Mutating a minibinder against a four-helix bundle protein

The target was a four-helix bundle protein from the Parcubacteria group, or possibly one domain of it. Its site was a mostly helical surface where hydrophobic side chains lay among charged ones.

Target sequence: MIGFVKKLPKNSITERLIPQMVGAGTAVGSNYCEADCAESNKDFIHKMAIANKESKESKHFLRMIVVADPSSASQARSLWKEANELNMIIMTIIKKAKITEANKATRPSKFT

Starting binder, 69 residues: NPLSSGNPWGQIAPLIIDFLAEARARDDSEAGAERRHRLRRRILRILQEIDDPEEAYAAIRREMRRFAQ

This is the structural model for those sequences.
């Protein structure tokens, strides 16, 4: 992300988008790293959900760059595709992790 | 087994993220991007089709080994 942003032409639109893209990309990396160090499974699920939300924001900024700077469109689409596919993978993992946690919390407690 | 504690799905996400980041750093060409795209699609299919986390983990590790060779 940062390497791509440094190559963008400086204009009134990209100047407004660049700080948002850097912020979102940094938050994505930070939350993924924190999830790796999570102390509980609920904490992991929470941090992964935050990271996934930040990834969606990065995809949004990349779409805006495609419109604002057609010369960067090919590279922006490639980054978007990678972010989108990673988002789909992480979403799937989060869903399965939530099901596993729900099953633990709802273990048959109705023993008579 | 790295899946032995807590929520077994919790270990798979960092594994995938770290591996793809390293693969991108090693090869950022258009051909490298296509190979990573295909790997991501295979991983997604495994996660969607395999409900047992240990089985999914093993399948994902197998794909990663194949990709690294």

The binder's first helix laid W9, A13, I16 and I17 against target residues including Y32, M48, I89, I93 and A97. Its second helix brought I43, L44 and L47 to target M88, I89 and I93, and R40 to target E82 and E85. All structures and outcomes here were computed, and none was measured in an experiment. Each step mutated the incumbent, meaning the best design so far, and was compared with it.

As a result of N7R/D51Q, the first step, predicted affinity was neither gained nor lost. Both positions lay in binder loops. Arginine at 7 gave up the asparagine's contact with target N41, while glutamine at 51 replaced a salt bridge to target K96 with a hydrogen bond. Neither original interaction seemed essential. As in every tie, the mutations were not carried forward.

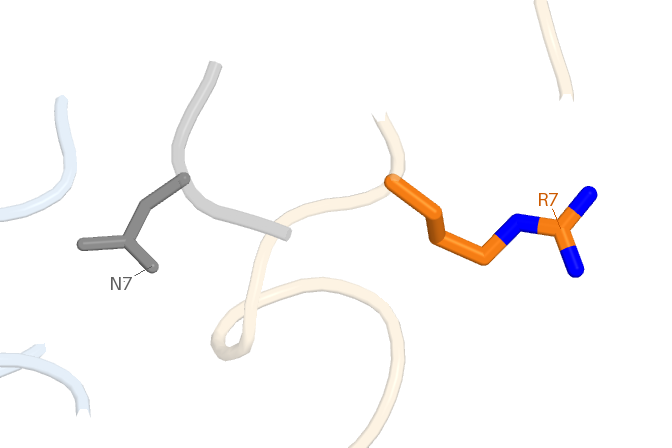
N7R is shown with the old binder laid onto the new pose, the old side chain gray and the new one orange; target residues, blue in close-ups, are too distant to be drawn. Only one of the repeated predictions is pictured each time, with dashes for its possible hydrogen bonds; the text counts only contacts that most of the models share.

The R41H/L47E variant was no different from the incumbent in predicted binding. In the second helix, R41 had only grazed target E85, whereas histidine hydrogen-bonded to it. Glutamate at 47 kept leucine's contact with target I93 and added I89 and T92, presumably through its methylene groups. Its backbone hydrogen bond to target K96 also survived.

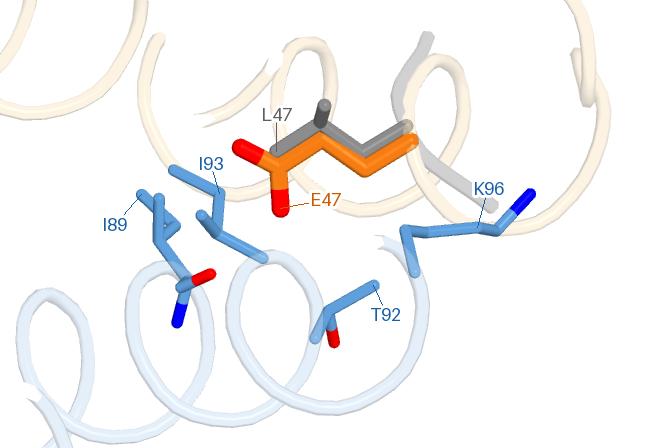
L47E is shown with target I89, T92, I93 and K96.

The G6A/R40M variant was predicted to leave the binder just as able to bind. Loop position 6 kept its backbone hydrogen bond to target K104. Methionine at 40 lay against target E82, E85 and I89 as arginine had, but could not form its salt bridges. Binder R41 now paired with target E85, which may have compensated.

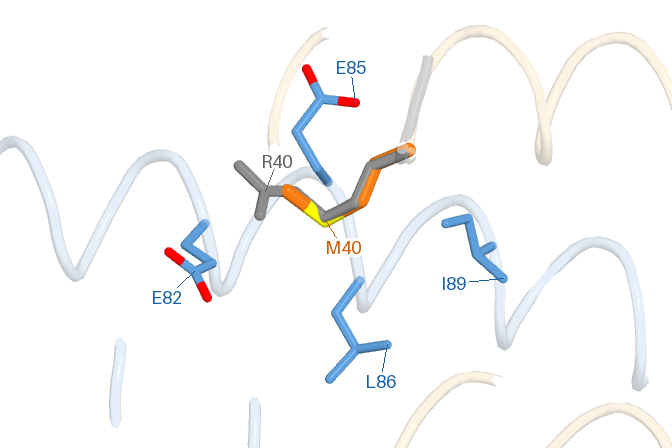
R40M is shown with target E82, E85, L86 and I89.

In the next step, R41K/I43T was expected to keep the affinity of the incumbent. Lysine at 41 found no lasting partner, but arginine had offered little to lose. Threonine, branched like isoleucine though smaller and more polar, still rested on target I89, suggesting some latitude at binder position 43.

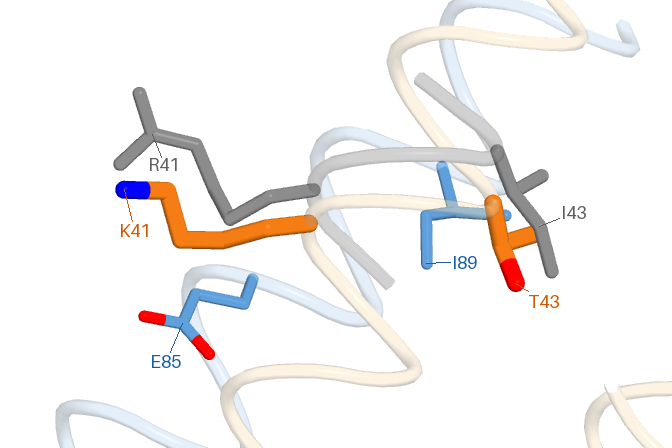
R41K/I43T is shown with target E85 and I89.

The G6S/L44T/L47Y variant was modelled as a far worse binder than the incumbent. It could not be placed reliably on the target, so there were no new contacts to interpret. The original leucines had covered target M88, I89 and I93. Making one small and polar while enlarging the other may have spoiled that hydrophobic fit, although no single mutation could be blamed.

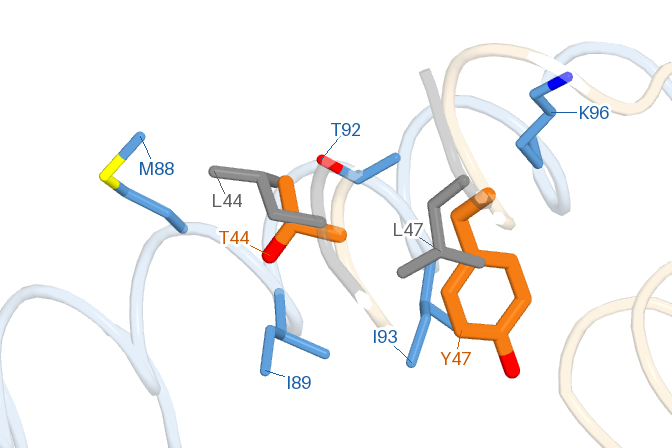
L44T/L47Y is shown with target M88, I89, T92, I93 and K96.

With R40N/R41F/L44M, the binder's predicted hold on the target was unchanged. Asparagine at 40 lost the salt bridges but hydrogen-bonded to target E85 and still touched I89. Phenylalanine at 41 made no stable contact. Methionine at 44 covered target M88 and I89 as leucine had, as might be expected of a flexible hydrophobic side chain of similar size.

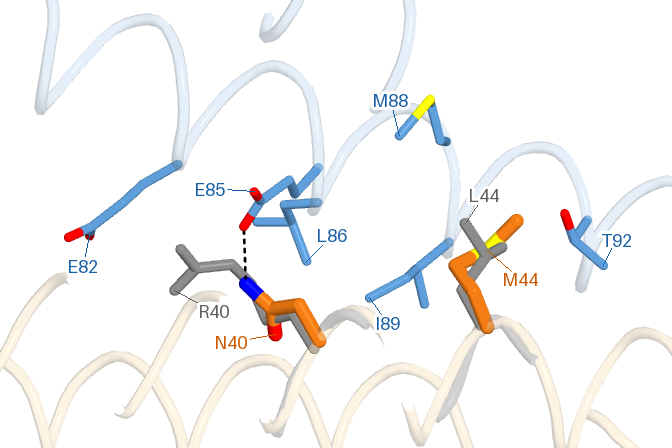
R40N/L44M is shown with target E82, E85, L86, M88, I89 and T92.

As a result of I16F/R24N/H37F, predicted affinity was lost. Phenylalanine at 16 still met target I89, but the short asparagine at 24, further along the first helix, gave up the salt bridge to target E82. In the second helix, phenylalanine at 37 lay against target K81 and E85 without histidine's hydrogen bond. Depriving these target glutamates of polar partners was a plausible cause.

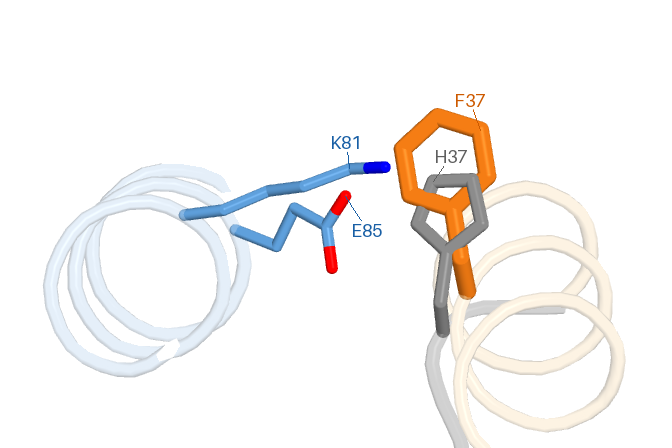
H37F is shown with target K81 and E85.

The I17H/L47W variant was computed to be a far weaker binder than the incumbent. Histidine at 17 kept target Y32 and added L86, while tryptophan at 47 kept target I93 and added T92. Elsewhere, binder R24 reached target S78 and L79, but binder I16 left target I89 and binder H37 left target K81. A polar ring on a hydrophobic surface, the bulk of tryptophan, or both may have shifted the helices unfavorably.

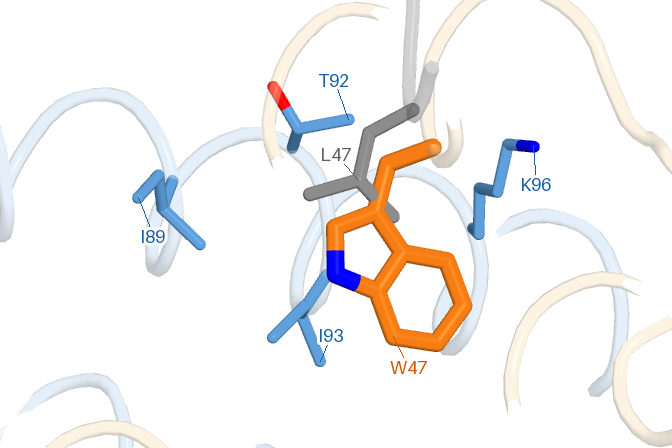
L47W is shown with target I89, T92, I93 and K96.

R24K/R41K was predicted to leave the binder equally able to bind the target. Lysine at 24 preserved the salt bridge to target E82, suggesting that either positive side chain could serve there. Lysine at 41 again had no consistent contact.

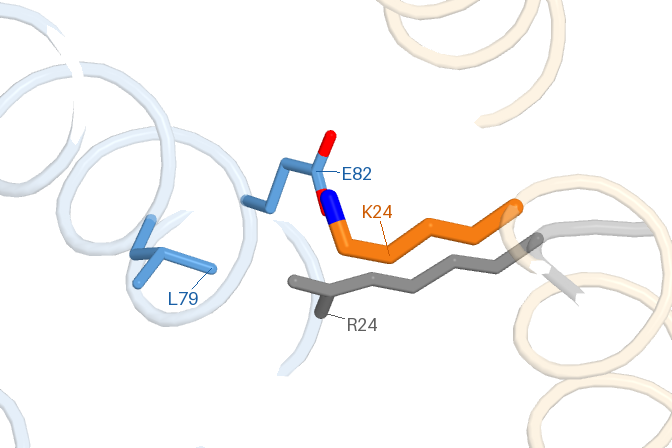
R24K is shown with target L79 and E82.

The H37S/L47V variant was expected to retain the incumbent's affinity. Serine at 37 kept the hydrogen bond to target E85 without histidine's packing. Binder E34 formed a salt bridge with target K81, and binder R41 formed one with target E85, though it also approached the positive K81. Meanwhile, the shorter valine at 47 touched target T92 instead of I93, and binder I16 lost target I89. Gains and losses may have cancelled.

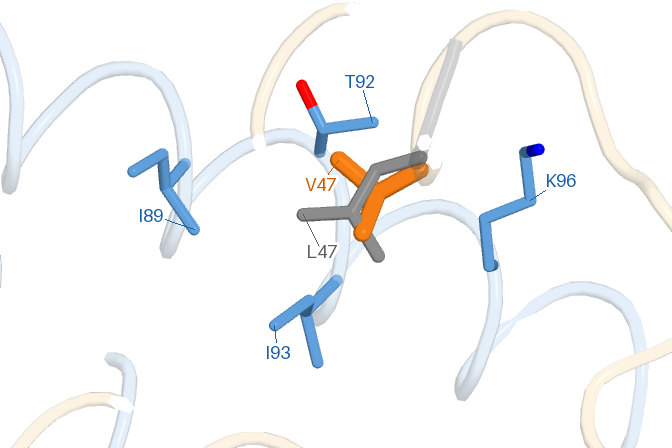
L47V is shown with target I89, T92, I93 and K96.

The A13N/R40E/I50L variant was a worse binder than the incumbent in the prediction. Asparagine at 13 put a polar amide against target F44 and M48 and lost I93. Glutamate at 40 placed a negative charge beside target E82, probably turning attraction into repulsion. Loop position 50 kept its backbone bond to target K96, but binder W9, I16 and H37 each lost an interaction. Either chemical mismatch could have been responsible.

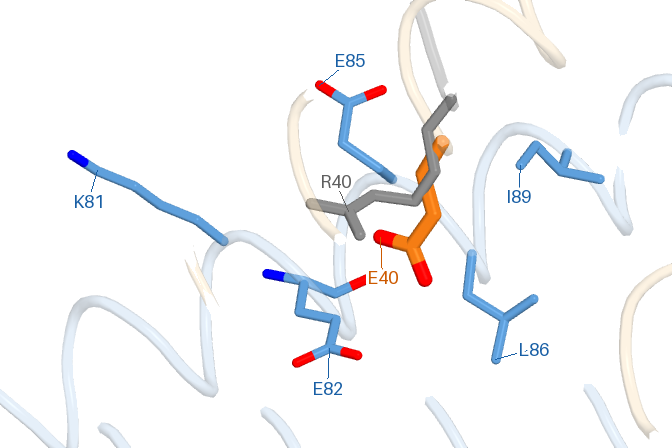
R40E is shown with target K81, E82, E85, L86 and I89.

With P14S/H37S, the binder's predicted hold tightened. Serine at 14, in the first helix, only brushed target D36, where proline had rested. Serine at 37 again hydrogen-bonded to target E85, and the bridge from binder E34 to target K81 reappeared. Binder A13 gained target F44 and binder R40 gained target L86, although binder I43 left target I89. Removing proline may have let the helix settle, but neither mutation was tested alone. This variant became the incumbent, and both serines were carried forward.

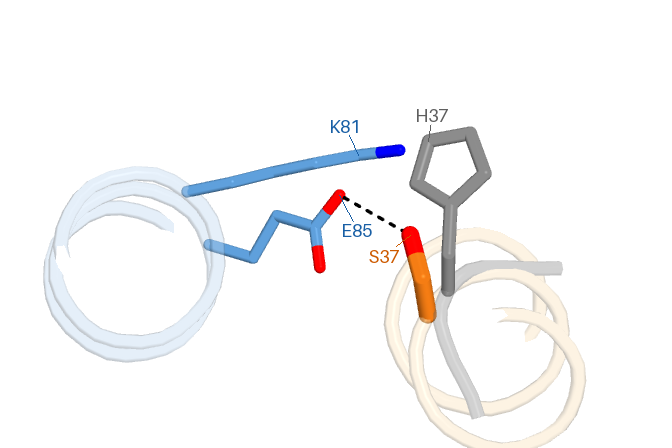
H37S is shown with target K81 and E85.

N7L/R41E brought neither gain nor loss of predicted affinity against the new incumbent. Binder N7 had only skimmed target F44, whereas leucine settled against target S40 and N41. Glutamate at binder position 41 replaced a salt bridge to target E85 with a pairing of like charges. Binder I17 and I43 gained target I90 and I89 respectively, while binder R40 lost target L86. The added packing may have offset the repulsion.

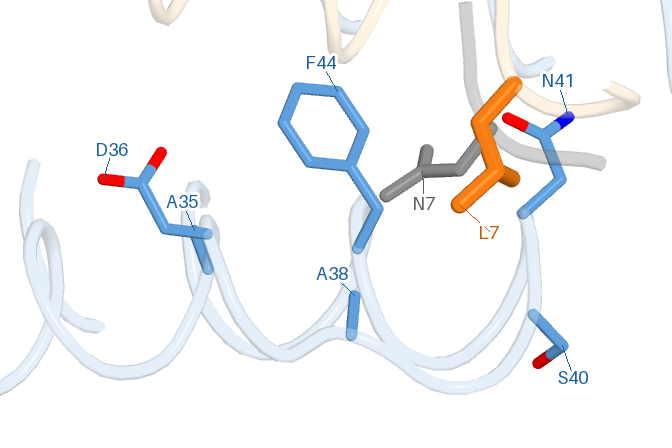
N7L is shown with target A35, D36, A38, S40, N41 and F44.

The N7L/S37T/R40I variant was computed to be a weaker binder than the incumbent. Leucine at 7 met target A38, S40 and N41. Threonine at 37 touched target K81 and E85 without serine's hydrogen bond, and isoleucine at 40 lost the salt bridge to target E85 along with contact with E82 and L86. Since R40 had been replaceable earlier, the cost may have come from losing these polar bonds together, or from isoleucine's branched shape.

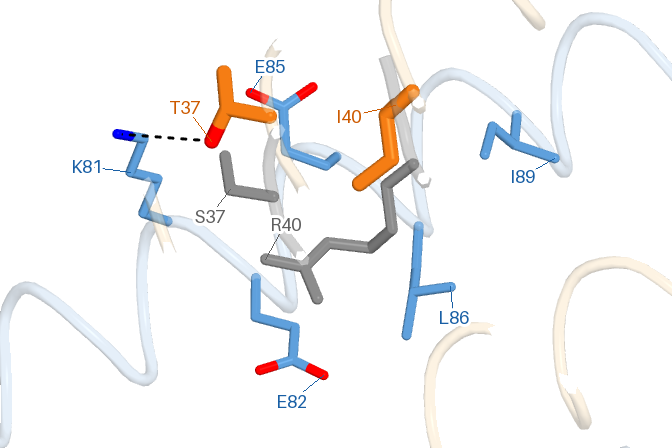
S37T/R40I is shown with target K81, E82, E85, L86 and I89.

N7F/S37E/L47W was predicted to leave binding as it was. Phenylalanine at 7 scarcely reached target N41. Glutamate at 37 took over the bridge to target K81 from binder E34, but sat near the negative target E85. Tryptophan at 47 kept leucine's contacts and also leaned on target K96. Its acceptance here cast suspicion on I17H in the earlier large loss, although the surrounding sequence differed.

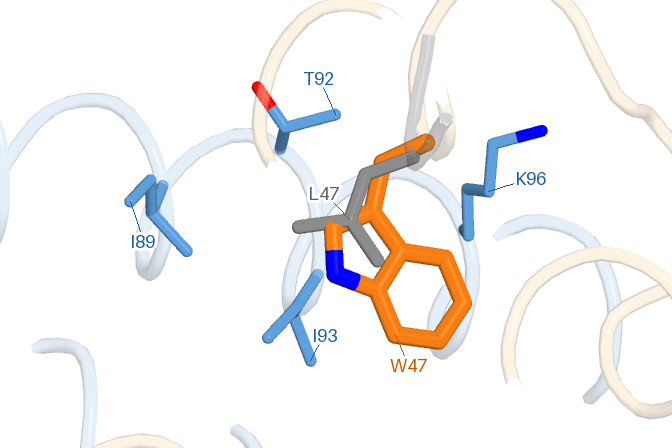
L47W is shown with target I89, T92, I93 and K96.

The G6E/A13V/L44R variant was expected to gain affinity. Position 6 had no settled contact before or after. Alanine at 13 had touched target F44 and I93, and valine added A35, M48 and I90, apparently filling a hydrophobic hollow. Arginine at 44 still lay along target M88 and I89 and added a hydrogen bond to T92. Binder W9 gained target I93 and binder I43 regained target I89, while binder E34 lost its salt bridge. Valine was a likely contributor, though its effect was not isolated, and all three mutations were kept.

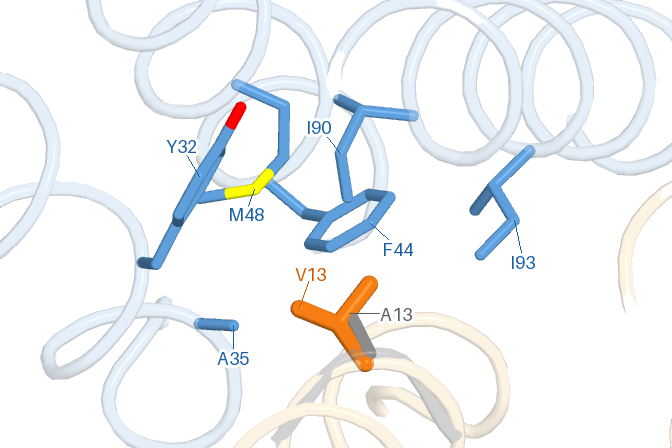
A13V is shown with target Y32, A35, F44, M48, I90 and I93.

The best design overall thus carried G6E/A13V/P14S/H37S/L44R and was predicted to bind far better than the start. Its interface was modelled with confidence, and binder S14 now hydrogen-bonded to target D36.

Final sequence: NPLSSENPWGQIVSLIIDFLAEARARDDSEAGAERRSRLRRRIRRILQEIDDPEEAYAAIRREMRRFAQ

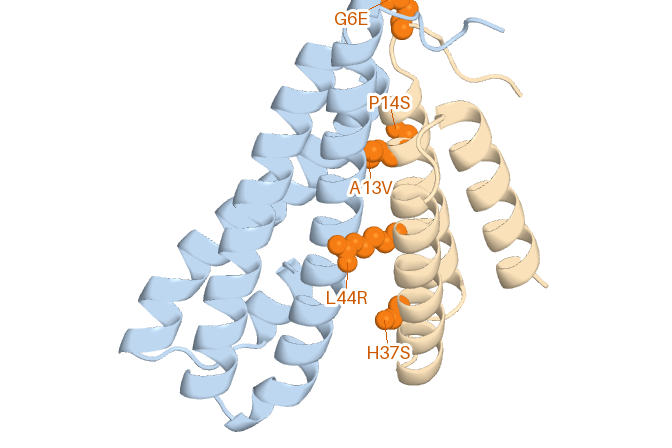
The final complex is shown with the target pale blue, the binder pale orange, and side chains that differ from the start as orange spheres.

The predictions favored a binder that covered the target's hydrophobic center with W9, V13 and I17 from one helix and I43, the stem of R44, and L47 from the other. Binder position 13 appeared to suit a compact hydrophobic residue, and position 44 a side chain long enough to cover target M88 and I89, such as leucine, methionine or arginine. Position 47 accepted varied side chains while keeping its backbone bond to target K96.

Around that center, the predictions favored polar partners for the target's acids: serine at binder position 14 for D36, arginine or lysine at 24 for E82, and serine at 37 with arginine at 40 for E85, though methionine and asparagine were tolerated at 40. Binder positions 7 and 41 were permissive. The changes to avoid, each inferred from combined mutations, were polar residues at 13 or 17, a short polar residue at 44 together with a bulky one at 47, a negative charge at 40, and the removal of several polar bonds to target E82 and E85 at once.